# Editing a nanobody against a FimD/PapC C-terminal domain

The surface this nanobody covers is a patch of strands and adjoining loops on a FimD/PapC C-terminal domain-containing protein from Enterobacteriaceae. It mixes hydrophobic side chains and glycines with a glutamine and an arginine.

Target: VLLAVKMADGGIPPMGAEVMNSEGAVIGMVGQGGQVYARISTPSGSLLVRWGKGANRRCRVPYQFDMHSPENVIYLTTTCERK

Starting nanobody: QVQLVETGGGLVQAGGSLRLSCATSGFTGSIDFVGWYRQAPGKERELVASIILGIFINYADSVKGRFTISRDNAKNTISLEMNSLKPDDTAVYYCNILDFGDPGKRNWGQGTQVTVSS

Structure prediction before any mutation:
Amino acid sequence: VLLAVKMADGGIPPMGAEVMNSEGAVIGMVGQGGQVYARISTPSGSLLVRWGKGANRRCRVPYQFDMHSPENVIYLTTTCERK
Amino acid sequence: QVQLVETGGGLVQAGGSLRLSCATSGFTGSIDFVGWYRQAPGKERELVASIILGIFINYADSVKGRFTISRDNAKNTISLEMNSLKPDDTAVYYCNILDFGDPGKRNWGQGTQVTVSS
């Protein structure tokens, strides 16, 4: 299952930020306009988006989608939250 | 072991064009991400163009409309066509590839210098 997420606000992670799962593996990348593209296997969770060291260079993107969707790519609009 | 060799850089006048090439070898996984980065002196490396998951093509705002990324799977090459070059494009350019879910660290090549004179 492929996940594409668009940011809804004007605050965006930079293009090229790495998207990581809870185990620290890079599972995706930020594209233009703050869009997050990630390969995931679970219907909900939180992605860590990181582009440097320290808390001011990362944020989290919560996601949830319906596993019964017929689409191979799920598009969500959400914000990248500093935590 | 993945190896990346960037070529095609050089010195050009503002308004000129260059085509960069990236030869990839030693890669054994899927290629979920291909991208071109650049690093100017005193600045952090930045992504300027990418192809994500084989279909999502992205450009940094600073290069949109002037740069074109492409990939030739039969030749294992990634290209960056650069037109309307500006002095601000001066940097060392690097290509990179990723397999999503691979725990390994990124492997960077030597890069190719692009210098745009005014």
């Amino acid at each position: 299952v492929l996940l594409a997420v668009k940011m809804a606000d004007g605050g965006i992670p930079p293009m090229g930020a790495e998207v990581m799962n809870s185990e620290g593996a890079v599972i995706g990348m930020v594209g233009q306009g703050g869009q997050v593209y990630a390969r995931i296997s679970t219907p909900s969770g939180s992605l860590l988006v990181r582009w440097g060291k320290g808390a001011n260079r990362r944020c989290r993107v919560p996601y949830q989608f319906d596993m019964h969707s017929p689409e191979n790519v799920i598009y969500l609009t959400t914000t990248c939250e500093r935590k | 072991q993945v190896q990346l060799v960037e070529t095609g850089g050089g010195l050009v006048q503002a308004g000129g064009s260059l085509r960069l090439s990236c030869a990839t070898s030693g890669f054994t996984g899927s290629i979920d991400f291909v991208g071109w980065y650049r690093q100017a002196p005193g600045k952090e490396r930045e992504l300027v163009a990418s192809i994500i998951l084989g279909i999502f093509i992205n450009y940094a705002d600073s290069v949109k409309g002037r740069f074109t990324i492409s990939r030739d799977n039969a030749k294992n090459t990634i290209s960056l066509e650069m037109n309307s070059l500006k002095p601000d494009d001066t940097a060392v350019y690097y290509c990179n590839i990723l397999d999503f879910g691979d725990p390994g660290k990124r492997n960077w090549g030597q890069g190719t210098q692009v210098t745009v004179s005014s």

Every structure and binding verdict here is a computed prediction, not a measurement. Numbering is sequential along each chain rather than by an antibody scheme, and residues are the binder's unless assigned to the target. Each design edits the reference, the best design so far.

## 1. D32K/G101F

Q: Does D32K/G101F gain or lose affinity for the target?

A: It loses a great deal of predicted affinity. In CDR1, D32 forms a salt bridge with target R39, while G101 in CDR3 grazes target V26. The variant has no reliable pose. Putting lysine opposite arginine is a plausible cause, though the edits cannot be separated.

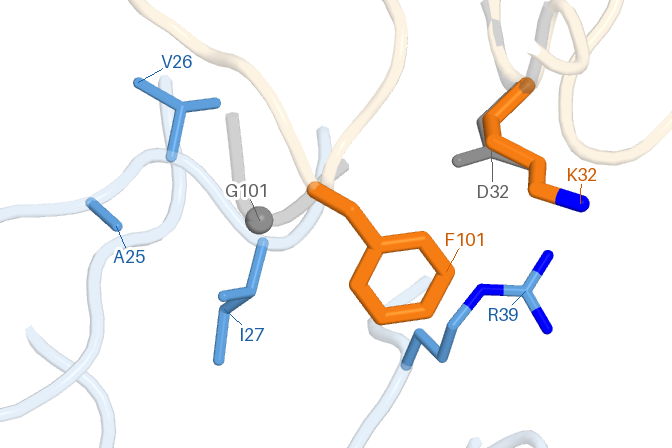
D32K/G101F laid onto the earlier pose near target V26 and R39, with old side chains gray, new ones orange and target residues blue. Only one of the repeated predictions is pictured each time, with dashes for its possible hydrogen bonds; some don't hold up in repeat predictions, and the text doesn't count them.

## 2. S30R/I57V

Q: Would I regret ordering S30R/I57V?

A: No, predicted binding improves, and this becomes the reference. S30 has no steady contact, whereas R30 packs against target R39, as F100 now does too. Arginines can stack, perhaps offsetting their like charges. Position 57 in CDR2 skims target Q32 either way. Neither edit can claim sole credit.

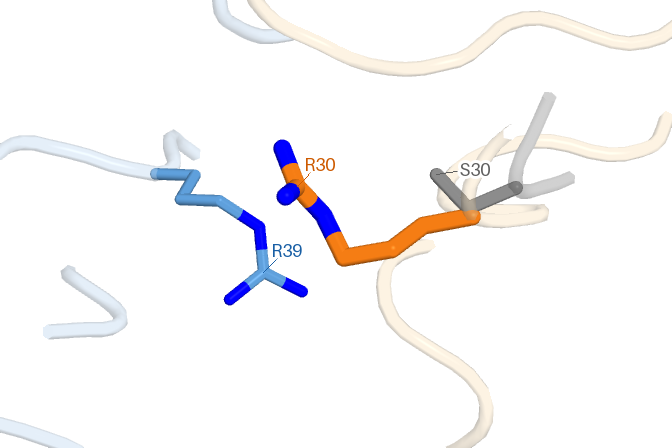
S30R beside target R39.

## 3. S50D/L53S

Q: How would a binder carrying S50D/L53S fare?

A: Likely worse than the reference. In CDR2, position 50 still only brushes target M15. L53 packs against target L2, which serine hardly reaches, and I52 loses target M29. Reduced hydrophobic packing or the added charge could be responsible.

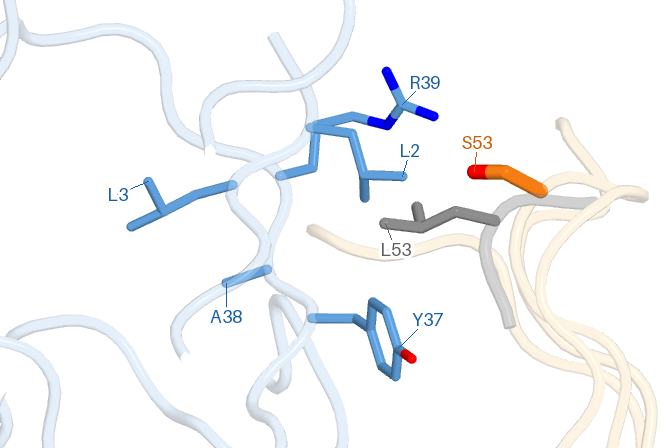
L53S with target L2, Y37 and R39.

## 4. I52V

Q: Should I52V be considered a downgrade?

A: No, it is predicted to be a lateral move, so I52 stays. Valine, one carbon smaller, keeps target Y37 but gives up target M29. That contact appears dispensable by itself.

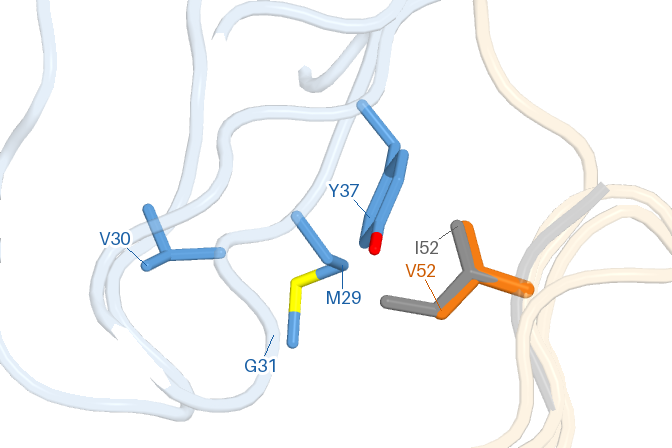
I52V with target M29 and Y37.

## 5. L53F/N58I

Q: Is binding lower or higher after L53F/N58I?

A: Much lower, in the model. F53 trades target L2 for target Y37, A38 and R39. In CDR2, I58 keeps asparagine's packing on target M15, G31 and Q32 and adds target Y37, but cannot hydrogen-bond to the target's Q32 backbone. That bond may matter more than extra packing.

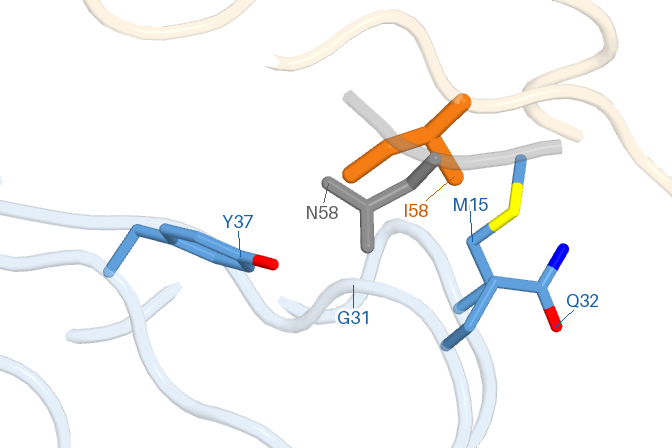
N58I with target M15, G31, Q32 and Y37.

## 6. L53I

Q: Does L53I strengthen the binder's hold?

A: No, predicted binding is far weaker. I53 loses target L2 and finds no steady replacement. The pose shifts, breaking the backbone hydrogen bond between G101 and target V26. Since these side chains are isomers, shape seems to matter beyond hydrophobicity.

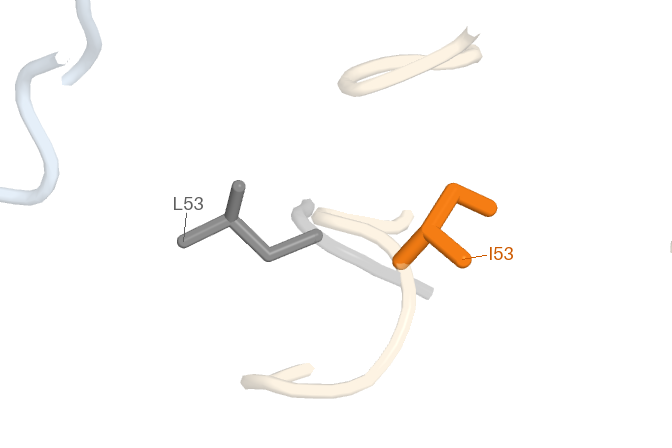
L53I, with the old binder laid onto the new pose and no target residue near enough to draw.

## 7. L53V/Y59L

Q: Does L53V/Y59L gain or lose affinity?

A: Neither; predicted affinity is about level, and the reference stands. V53 retains target L2, although I52 loses target M29. Valine branches near the backbone like isoleucine, so branching alone cannot explain design 6. In CDR2, L59 preserves tyrosine's hydrogen bond to target Q32, which uses the binder's backbone and needs no ring.

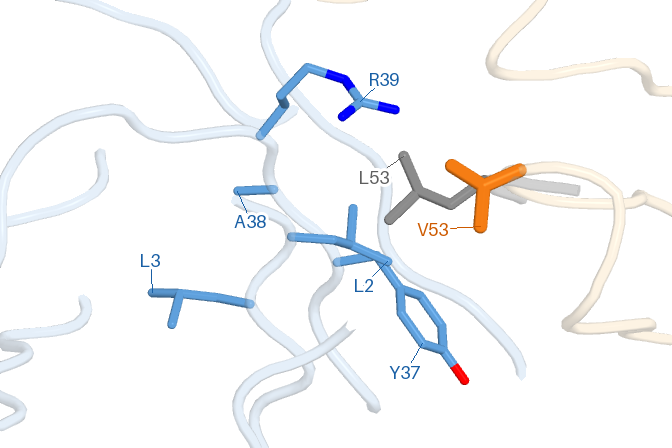
L53V with target L2, Y37 and R39.

## 8. F100D

Q: Is F100D an order I would regret?

A: Probably; modelled binding gets much worse. F100 in CDR3 lies across target I27, G28, M29 and R39. Aspartate merely grazes that arginine, the pose shifts, and G101 loses its bond to target V26. An opposite charge appears a poor substitute for a ring covering this largely nonpolar stretch.

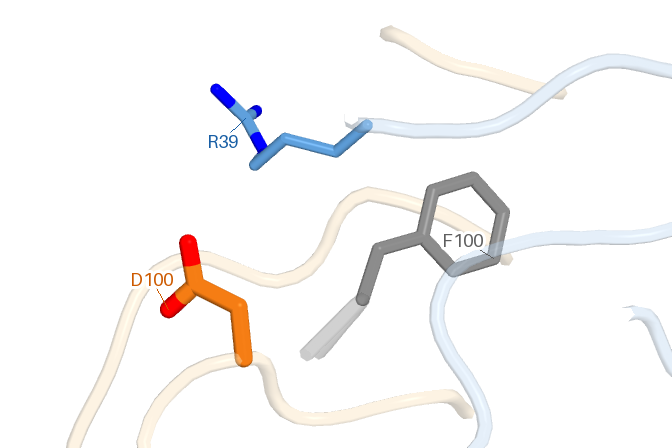
F100D near target R39, with the old binder laid onto the new pose.

## 9. L98T/G101E

Q: Were the binder to carry L98T/G101E, how would it fare?

A: Likely worse than the reference. In CDR3, T98 loses leucine's light contact with target V26 and M29, and E101 lacks glycine's backbone bond to target V26. F100 also leaves target R39. The loop may be less well anchored, despite some new packing by CDR2.

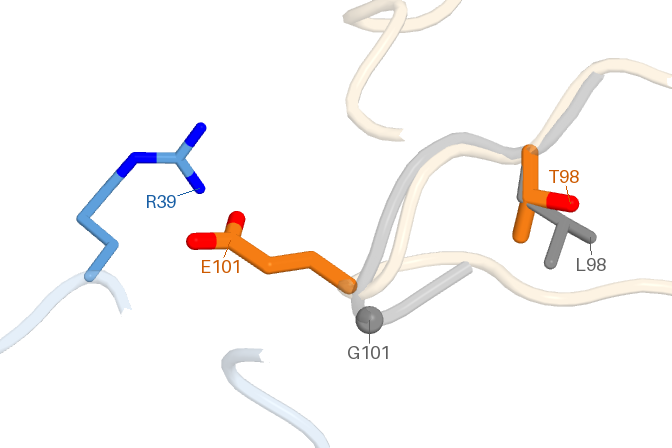
L98T/G101E near target R39, with the old binder laid onto the new pose.

## 10. D99M

Q: Would D99M count as a downgrade?

A: No, it is a predicted upgrade and the new reference. D99 in CDR3 only brushes target V26, and M99 has no steady contact. L53 picks up target R39 while F100 lets it go. These contacts do not clearly explain the gain.

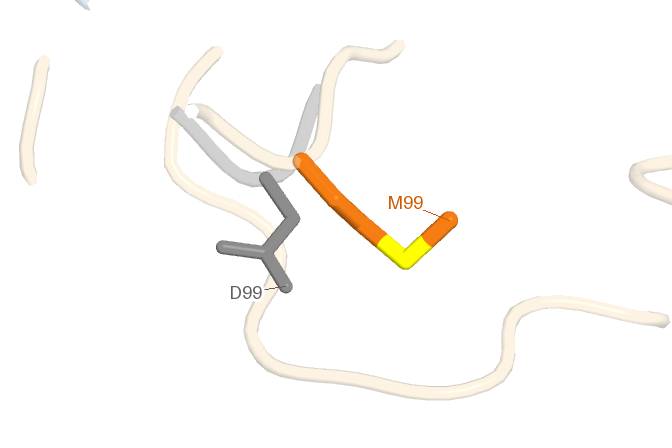
D99M, with no target residue close enough to draw.

## 11. I52L/N58K

Q: Does I52L/N58K leave binding lower or higher?

A: Far lower, by prediction. I52 packs against target M29 and Y37, and N58 bonds to the target's Q32 backbone. The variant cannot be placed with confidence, so its contacts are unknown. A long, charged lysine may fit poorly, but leucine could also be responsible.

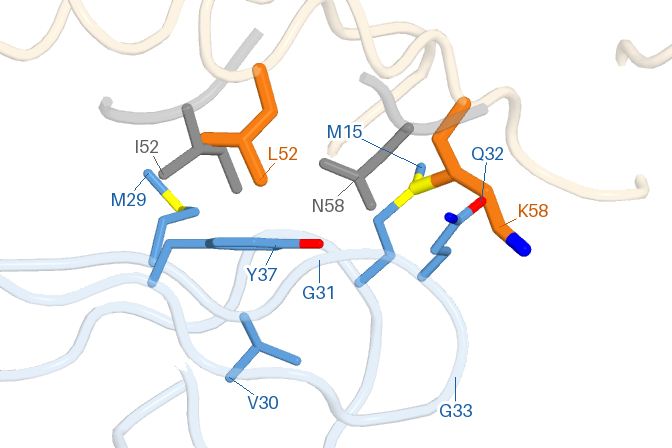
I52L/N58K with target M15, M29, Q32 and Y37.

## 12. I52L/Y59M

Q: Does I52L/Y59M tighten the hold on the target?

A: No, computed binding is much weaker. L52 keeps target M29 and Y37, and M59 keeps the backbone bond to target Q32. Only L53's packing on target R39 disappears, which hardly explains the drop. I52L, shared with design 11, is suspect but never tested alone.

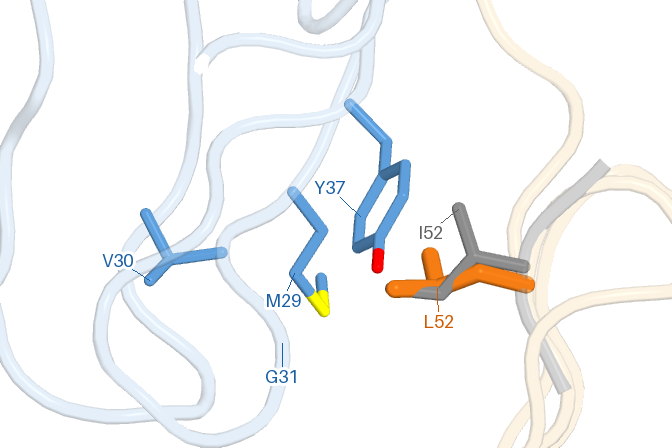
I52L with target M29 and Y37.

## 13. F33I/I55P

Q: Is affinity gained or lost with F33I/I55P?

A: Predicted affinity is lost. In CDR1, I33 keeps phenylalanine's contact with target M29 and adds target G28. In CDR2, P55 packs on target L2, where isoleucine skims target V73. However, R30 leaves target R39, N58 leaves target M15 and F100 leaves target G28. The new contacts may come at the expense of established ones.

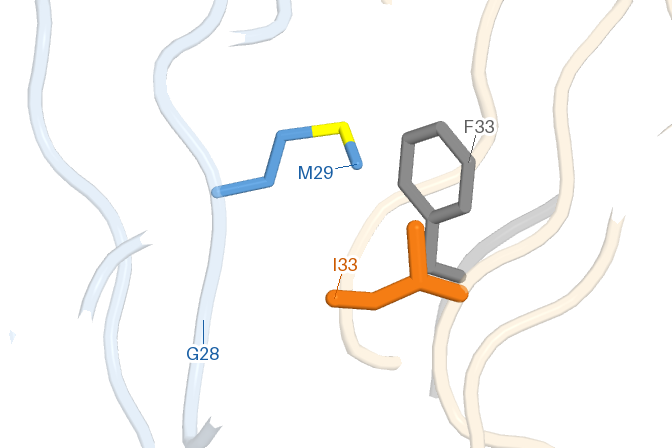
F33I with target G28 and M29.

## 14. F56W/G101Y

Q: Would ordering F56W/G101Y be cause for regret?

A: No, predicted binding improves, making this the reference. F56 in CDR2 packs on target Y37, and the larger tryptophan also reaches the target's nonpolar L2, A4 and V73. Y101 keeps the backbone bond to target V26, packs on target I27 and R39, and hydrogen-bonds to that arginine's backbone. Either ring, or both, could supply the gain.

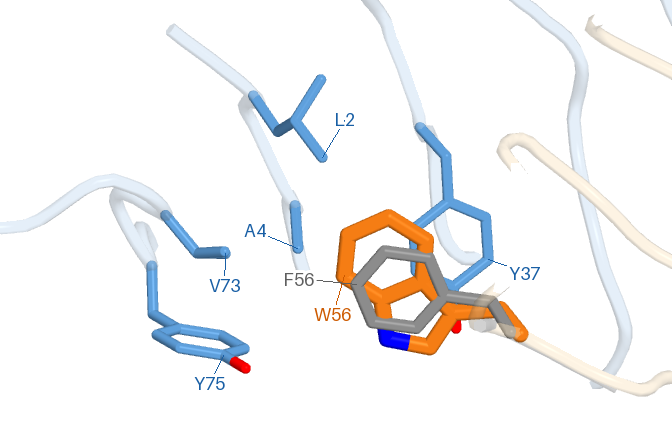
F56W with target L2, A4, Y37 and V73.

## 15. N58M/F100L

Q: How would N58M/F100L fare against the target?

A: Likely far worse than the reference. M58 gains target Y37 but loses target M15, G31 and the hydrogen bond to target Q32. L100 keeps target I27 but uncovers target G28 and M29. Hydrophobicity alone seems to replace neither an amide nor a flat ring.

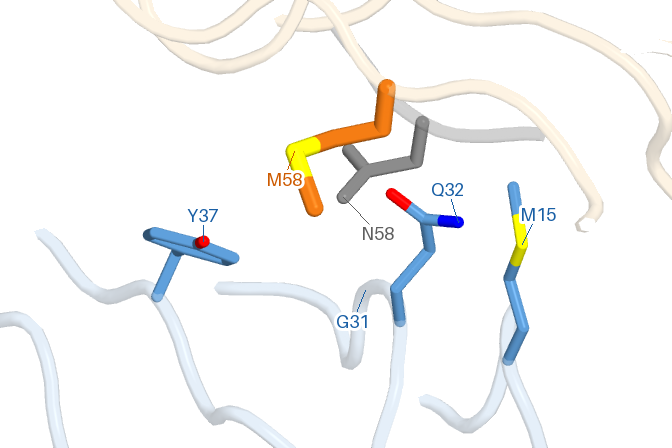
N58M with target M15, G31, Q32 and Y37.

## 16. I52R/L53P

Q: Should we consider I52R/L53P a downgrade?

A: Yes, a large predicted one. I52 rests on target M29 and Y37, and L53 on target L2, Y37, A38 and R39. No dependable pose emerges for the variant. Arginine may bring charge into a nonpolar contact, and proline may distort CDR2.

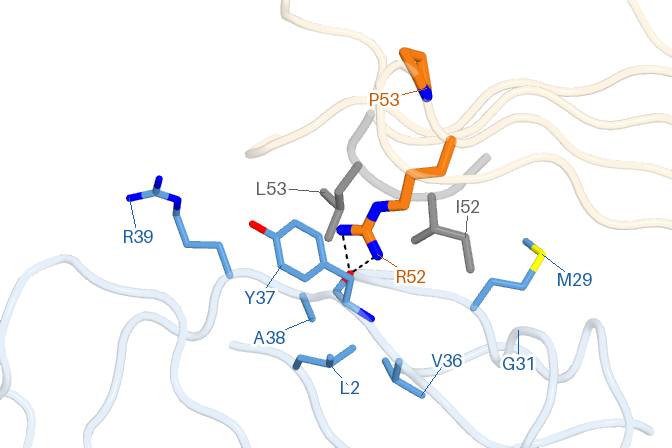
I52R/L53P with target L2, M29, Y37 and R39.

## What this target wants

Design 14 is the best overall, carrying S30R/F56W/I57V/D99M/G101Y. It has a confidently modelled interface and is predicted to bind far better than the start.

Final nanobody: QVQLVETGGGLVQAGGSLRLSCATSGFTGRIDFVGWYRQAPGKERELVASIILGIWVNYADSVKGRFTISRDNAKNTISLEMNSLKPDDTAVYYCNILMFYDPGKRNWGQGTQVTVSS

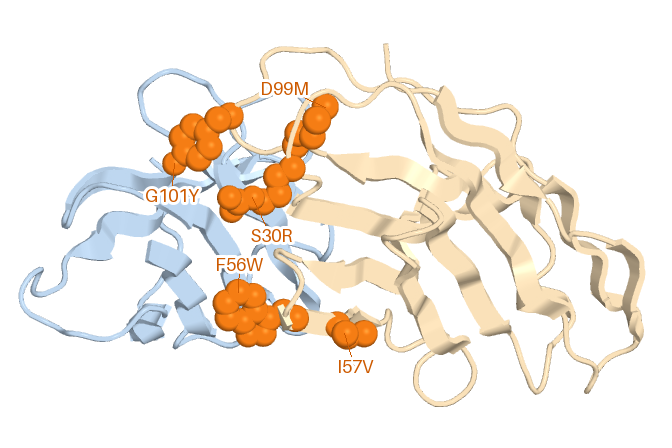
The whole final complex, with the target pale blue, the binder pale orange and changed side chains as orange spheres.

The predictions favor broad aromatic coverage: F100 over target I27, G28 and M29, W56 over target L2, A4, Y37 and V73, and Y101 against target I27 and R39. F33, I52 and L53 add hydrophobic packing around target M29 and Y37. Valine is tolerated at 52, and at 53 alongside Y59L.

The favored polar contacts are D32's salt bridge to target R39, with R30 alongside, N58's bond to the target's Q32 backbone, and backbone bonds from positions 59 and 101. Methionine is preferred to aspartate at 99, for unclear reasons.

The clearest edits to avoid are L53I and F100D, each predicted to be very costly alone. Replacing N58, reversing the charge at 32 and using I52L also look unfavorable, though each appears only with another edit.